User: I'm looking at a protein surface that asks a binder for two things at once. An exposed strand has backbone groups that need hydrogen-bonding partners, and next to it a helix and some loops show greasy side chains that need covering, with polar and charged groups close by. The target is a DUF922 domain-containing protein from unclassified Hymenobacter, and the binder is a 74-residue minibinder.
Target sequence: MAALTSANIDVQVGCKDFVFSSQVQAVFMPTESWVREATKASPELLRHEQLHFDITELYARRMRQKLSQTQFDCQHLQPKFQNLTKAMFSEWQREEARYDQATNHGLNKPQQQLWETQVQQKLAQLEQFALAQ
Starting binder sequence: NLIIANALINMLEVLRRFGIRVPDADHEPEGEYVTIRFTLADGSVVAVRVTEREARELVRDPRRLRAFMREALQ

Predicted starting complex, target first:
Amino acid sequence: MAALTSANIDVQVGCKDFVFSSQVQAVFMPTESWVREATKASPELLRHEQLHFDITELYARRMRQKLSQTQFDCQHLQPKFQNLTKAMFSEWQREEARYDQATNHGLNKPQQQLWETQVQQKLAQLEQFALAQ
Amino acid sequence: NLIIANALINMLEVLRRFGIRVPDADHEPEGEYVTIRFTLADGSVVAVRVTEREARELVRDPRRLRAFMREALQ
């Protein structure tokens, strides 16, 4: 069973003096049912859930990278903005599905560790696109 | 929220097609609604309040979106 993942990618946009800006954030939005299940969860399940958020952050960084490499005009944002964000969200959703399938929702310990290592390496490669804290 | 971001961007395109210049635009959550605000070149402000569901419907229906924006300008 897929864990009740509560991570999402939030996208905010705006214009200031015709200059386009965007903010992309991985956000954690747990439900009450998620909280109940998390308090009962094994360490293995919790590691699996943590990596869902790490993958979400990875794709937030990838989206920030792609948006920073693309010139947007506040008066001609479509279809370019829509095409870009749809592609990135689709890539994120596919990667989430591959993760759950490859790890059998966290129960395949060797695969879980492999994914953890690979995601951490990919996050490190995109550290310049992390949000300042 | 990508749904709201897409709505704002599509609304900007509609306003551009109406010949209206919009130097500033933003959106802000307000409970179950989001306020999308456009500051026009003459300084006036056009604000619309939509739910996420309404925003999704507007993005998927260009004729409805144009009518929605026309009404908001009145």
How does the starting design handle this?

Model: Its first helix lies across the greasy part. The binder's Leu2, Ala5, Leu8 and Ile9 cover the target's Val11 and Val13 on the strand, Leu77 in a loop, and Phe81 and Phe89 on the helix. The binder's first strand runs beside the target's strand, where Ala25 pairs backbone to backbone with Cys15. Before that strand, the binder's loop carries Arg21 and Pro23 to the target's Phe18. All of this is in silico: the poses and the outcomes alike are computed from a model's view of the interface, and nothing has been measured. Each variant is compared with the reference, meaning the best design so far.

User: Start with p.Ala5Met/p.Asp24Glu/p.Ala25Gly, one swap on the helix and two on the first strand. How would you rate it as a modification to the binder's binding?

Model: Harmful, most likely, and by a large margin. In the reference, Ala5 rests on the target's Val13, Asp24 lies against Lys16 and its side chain hydrogen-bonds to the backbone of Asp17, and Ala25 makes the backbone pairing with Cys15. For the variant, the model doesn't settle on a binding pose, so no new contacts can be read. Three swaps came together, and the blame can't be divided among them. The reference stays as it was.

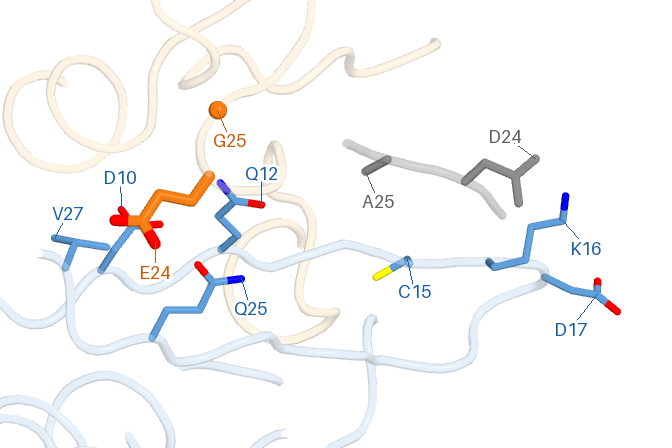
Close-up of p.Asp24Glu/p.Ala25Gly laid onto the earlier pose, with old side chains gray, new ones orange, and target residues including Cys15, Lys16 and Asp17 blue. Only one of the repeated predictions is pictured each time, with dashes for its possible hydrogen bonds; a bond that most other predictions lack is treated as absent in the text.

User: Next, p.Arg21Ser, a single swap in the loop before the strand. Does it leave the binder binding the target better or worse than the reference?

Model: Worse, and by a lot, according to the prediction. Arg21 lies over the target's Phe18 in the reference. With serine there, the model has no trustworthy placement for the complex. Serine's side chain is much shorter, so it probably can't cover that aromatic ring. Arg21 is kept.

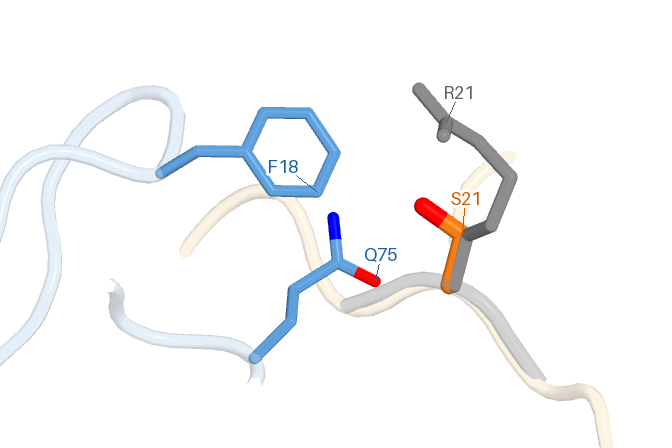
Close-up of p.Arg21Ser laid onto the earlier pose, with the target's Phe18 and Gln75.

User: What about p.Asn1Glu/p.Leu2Phe/p.Ala25Gly? Should I expect it to leave binding to the target intact, or change it?

Model: Change it, for the worse, with a large predicted drop. Asn1 uses its backbone to hydrogen-bond with the target's Asp10 and Val11, Leu2 nestles among Val11, Thr85 and Phe89, and Ala25 pairs with Cys15. None of this can be traced in the variant, whose pose is too uncertain to read. Glutamate at position 1 does bring a negative charge near the target's Asp10, which may hurt, but the three swaps aren't separated. The reference is unchanged.

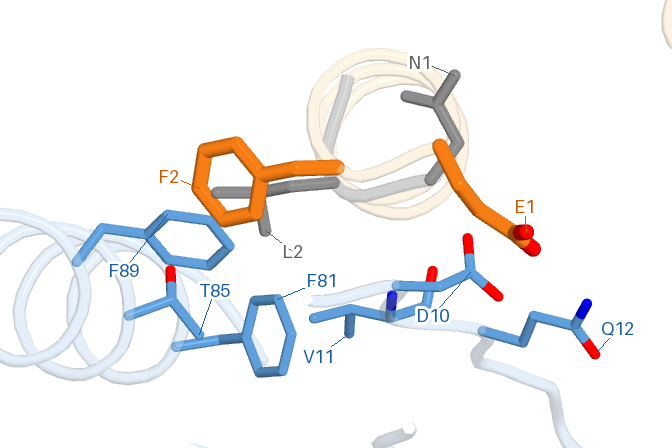
Close-up of p.Asn1Glu/p.Leu2Phe laid onto the earlier pose, with target residues including Asp10, Val11, Thr85 and Phe89.

User: I'm thinking about p.Asn10Ala, on the first helix. Worth it?

Model: Probably, yes. A plain gain in binding is predicted. Asn10 hydrogen-bonds to the target's Gln78, while alanine makes no steady contact with the target at all. The contacts therefore don't explain the gain; they only suggest that this hydrogen bond wasn't essential. The swap is carried forward, and the reference now has Ala10.

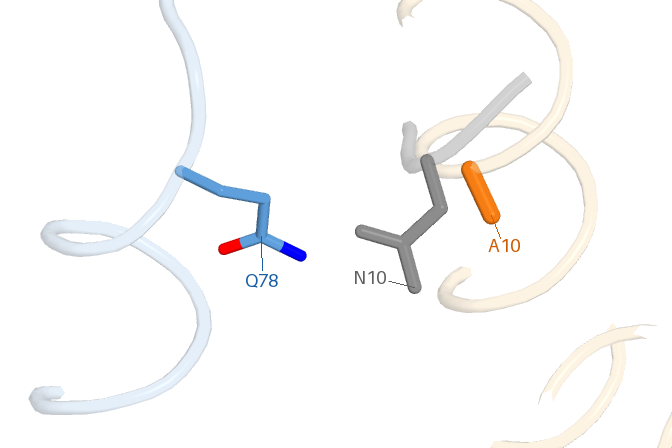
Close-up of p.Asn10Ala, with the target's Gln78.

User: Back to position 5, this time alone: p.Ala5Glu. How do you rate it?

Model: Harmful, most likely, and strongly so. Ala5 is a small side chain resting on the target's Val13. Glutamate is both larger and charged, a poor match for a greasy neighbor at close quarters, and that is the likely reason the model can't place this variant with confidence. Alanine stays.

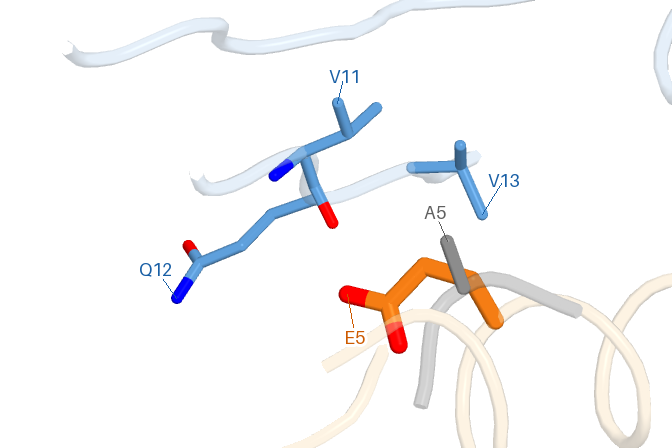
Close-up of p.Ala5Glu, with the target's Val11, Gln12 and Val13.

User: Then p.Arg16Lys, near the end of the first helix. Is binding better or worse than the reference?

Model: Better, by a plain margin, as the model ranks it. Arg16 hydrogen-bonds through its side chain to the backbone of the target's Gln75 and also lies against that residue. Lysine keeps the hydrogen bond but gives up the packing. Both side chains are long and positively charged, which may be why the bond survives; why lysine should come out ahead isn't visible in the contacts. The reference now carries Lys16 as well as Ala10.

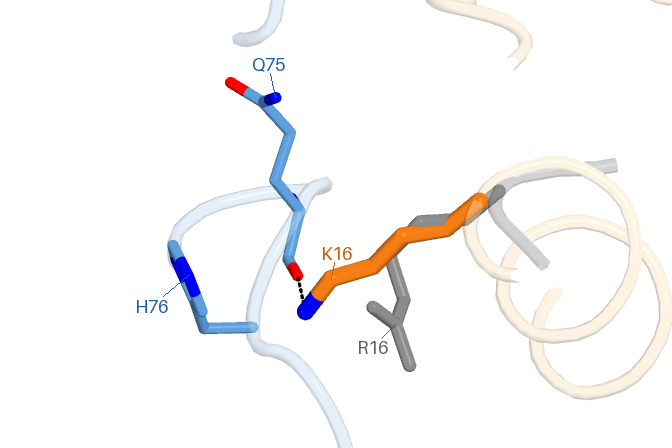
Close-up of p.Arg16Lys, with the target's Gln75 and His76.

User: Now p.Leu12Gln/p.Arg21Ile/p.Pro23Thr. Does binding stay intact or change?

Model: It changes for the worse, and the predicted loss is large. Leu12 only grazes the target's Cys74, Leu77 and Cys15. Arg21 covers Phe18, and Pro23 both touches Phe18 and pairs through its backbone with Asp17 and Phe18. The variant has no reliable pose. Two of the swaps alter the loop that meets Phe18, so that patch may be involved, but the trial can't say which change matters. The reference holds.

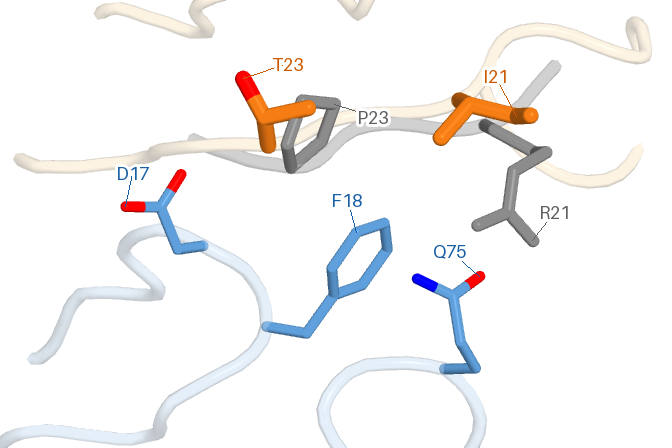
Close-up of p.Arg21Ile/p.Pro23Thr, with the target's Asp17, Phe18 and Gln75.

User: And p.Val22Ile, between those two loop positions? Is it worth it?

Model: Probably not; binding is predicted to fall a long way. That's surprising on paper, since both side chains are greasy and each makes only a light touch on the target's Phe18. The one other listed change is at a distance, where the binder's Leu2 no longer packs against Val11. Isoleucine is slightly bulkier, but the contacts don't show how that would cause so large a drop. Val22 remains.

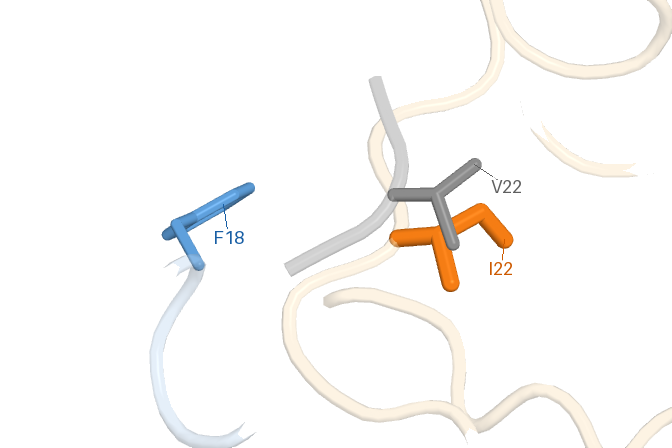
Close-up of p.Val22Ile, with the target's Phe18.

User: If charge was the trouble at position 5, a greasy residue might behave differently. How do you rate p.Ala5Leu?

Model: Harmful, most likely, again by a large margin. Leucine suits a greasy surface in principle, yet the model loses its confident pose here too. Since leucine and glutamate share extra bulk but not charge, size is the likelier common problem: there may be little room between the helix and the target's Val13. Ala5 stays in the reference.

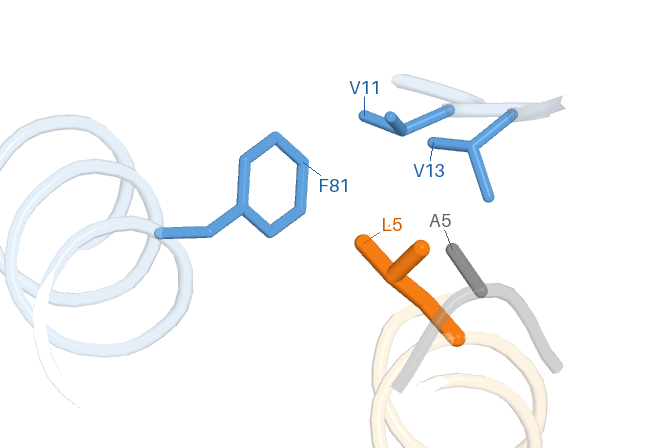
Close-up of p.Ala5Leu, with the target's Val11, Val13 and Phe81.

User: Next is p.Leu2Ile/p.Ile9Arg/p.Ala25Ile. Better or worse than the reference?

Model: Much worse, by the model's reckoning. Leu2 sits against the target's Val11, Thr85 and Phe89; Ile9 covers Leu77, Gln78 and Phe81; Ala25 pairs with the backbone of Cys15 and touches it. The variant's interface can't be resolved. Arginine in place of Ile9 puts a positive charge where the binder had a greasy side chain, a plausible source of trouble, though the other two swaps could share in it. Nothing is carried forward.

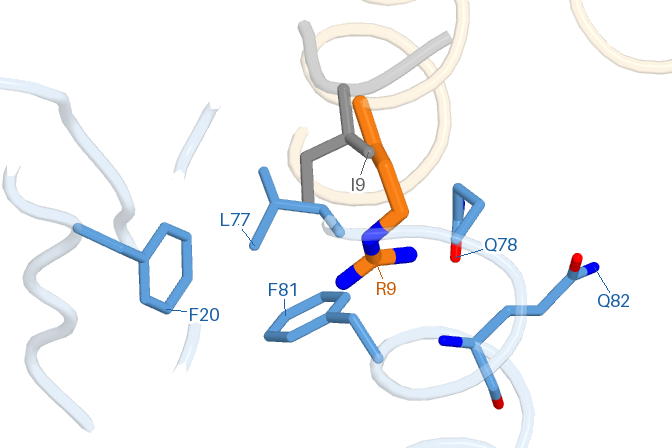
Close-up of p.Ile9Arg laid onto the earlier pose, with target residues including Leu77, Gln78 and Phe81.

User: Now p.Ala10Asp/p.Val34Ser/p.Ala41Asp, which touches the helix, the second strand and a later loop. Intact, or changed?

Model: Changed, for the better, with a plain predicted gain. Ala10 has no steady contact, whereas Asp10 hydrogen-bonds to the target's Gln78. Position 34 contacts nothing steadily before or after, and Asp41 just brushes Phe18. The new hydrogen bond is the clearest difference, but it can't take the credit, because the three swaps were never tried apart. All three join the reference.

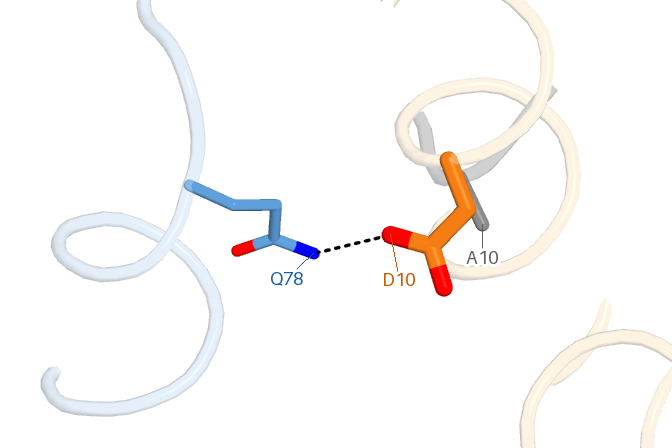
Close-up of p.Ala10Asp, with the target's Gln78.

User: I'm considering p.Leu2Asp by itself. Worth it?

Model: Probably not; a steep fall in binding is predicted. In the current reference, Leu2 is surrounded by the target's Val11, Phe81, Thr85 and Phe89. Aspartate is shorter and negatively charged, so it likely can't replace that greasy contact, and the model finds no dependable pose. Leu2 is retained.

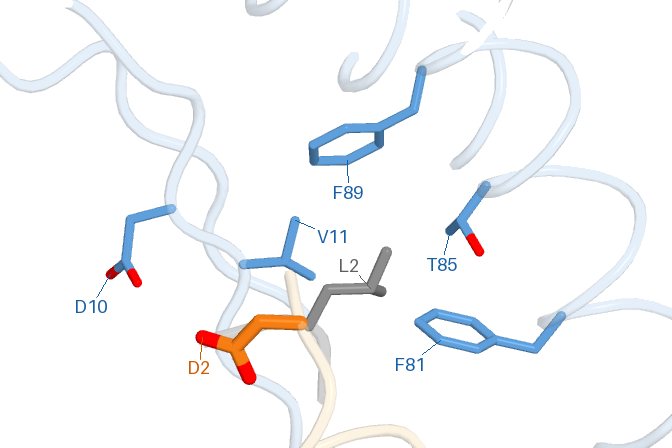
Close-up of p.Leu2Asp laid onto the earlier pose, with target residues including Val11, Phe81, Thr85 and Phe89.

User: Glutamate has a longer reach. How do you rate p.Leu2Glu?

Model: Harmful, most likely, and again severely. This time some contacts can be read: Glu2 still lies against the target's Val11 and Phe89 but loses Phe81 and Thr85. The extra length keeps part of the contact, yet a charge among greasy side chains probably costs more than that reach returns. Leucine stays.

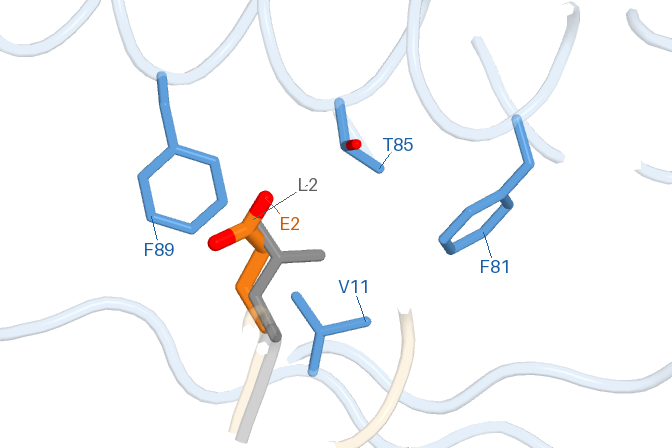
Close-up of p.Leu2Glu, with the target's Val11, Phe81, Thr85 and Phe89.

User: What about p.Asn6Asp, one helical turn further on? Better or worse?

Model: Neither; predicted binding looks about equal. Asn6 lightly touches the target's Gln78, Phe81 and Gln82, and Asp6 keeps only the touch on Gln82. Nearby, the binder's Asn1 trades its backbone hydrogen bond to the target's Asp10 for one with the target's Ile9, and the binder's Ile9 loses its packing on Gln78. Position 6 sits at the margin of the contact, which may be why so little changes. The swap isn't adopted.

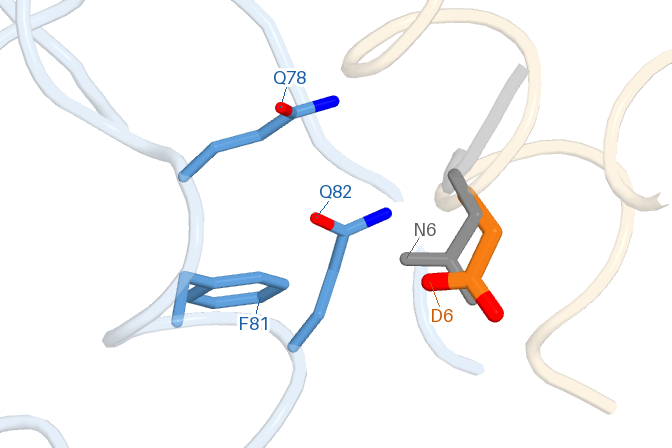
Close-up of p.Asn6Asp, with the target's Gln78, Phe81 and Gln82.

User: The reference has changed since p.Ala5Leu came up. On the present background, should I expect that swap to leave binding intact?

Model: No, expect a change for the worse, as large in kind as before. Ala5 still rests on the target's Val13, and leucine again leaves the model without a firm pose. The changes at positions 10, 34 and 41 don't rescue it, which fits the idea that position 5 is short of space. Alanine is kept.

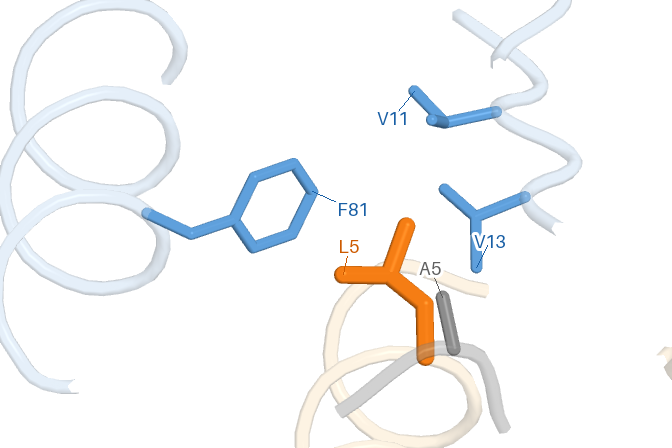
Close-up of p.Ala5Leu on the newer reference, with the target's Val11, Val13 and Phe81.

User: And p.Asn1Lys/p.Asp10Thr/p.Arg21Tyr? Worth it?

Model: Probably not; binding is predicted to drop sharply. Lys1 keeps its backbone hydrogen bond to the target's Asp10 but loses the pairing with Val11. Thr10 merely skims Gln78, where Asp10 had a hydrogen bond. Tyr21 no longer covers Phe18 and only brushes Gln75. Contacts weaken at all three places, so the loss can't be pinned on one. The reference stands.

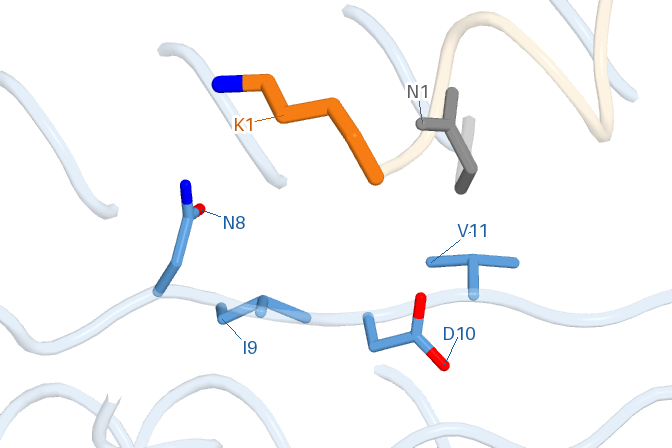
Close-up of p.Asn1Lys, with the target's Asn8, Ile9, Asp10 and Val11.

User: So which design comes out best overall, and what does it look like?

Model: The best is the variant that added Asp10, Ser34 and Asp41 to a binder already carrying Lys16. It's predicted to bind far better than the starting design. The original framework of contacts is still there, and the binder's Asp24 is now modelled in a salt bridge with the target's Lys16.
Final binder sequence: NLIIANALIDMLEVLKRFGIRVPDADHEPEGEYSTIRFTLDDGSVVAVRVTEREARELVRDPRRLRAFMREALQ

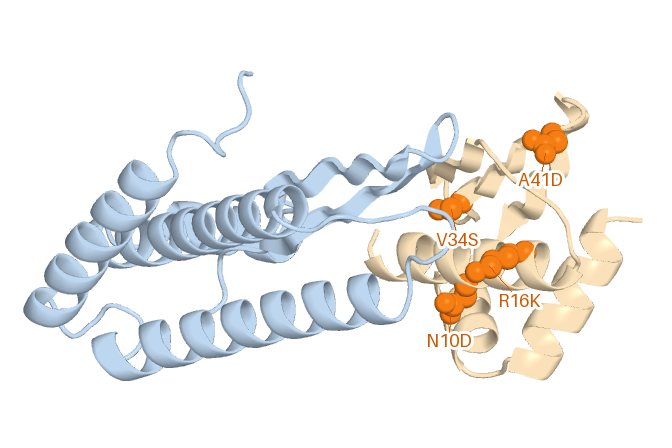
The whole final complex, with the target pale blue, the binder pale orange, and the side chains that differ from the start shown as orange spheres.

User: What does this target want from a binder, then?

Model: The predictions favor a greasy helix face with a close fit. Position 2 should stay leucine, against the target's Val11, Phe81, Thr85 and Phe89; acidic residues there fare badly even alone. Position 5 should stay small, since leucine and glutamate both fail singly against Val13. Leu8 and Ile9 complete that face, though Leu8 is untested and Ile9 was changed only alongside other swaps.

Around the rim, polar groups suit the site. Lysine at position 16 is favored over arginine and keeps the bond to Gln75's backbone. Position 10 is more forgiving: alanine improves on asparagine, and aspartate sits in the best design, though it arrived with two other swaps. Position 6 accepts aspartate without gain.

In the loop, keep Arg21 over Phe18, because serine alone is costly, and keep Val22, even though the reason is unclear. Pro23, Asp24 and Ala25 hold the strand edge in the model, largely through hydrogen bonds, but they were changed only in groups, so keeping them is the cautious choice and not a proven need. Above all, avoid charge at position 2 and bulk at position 5.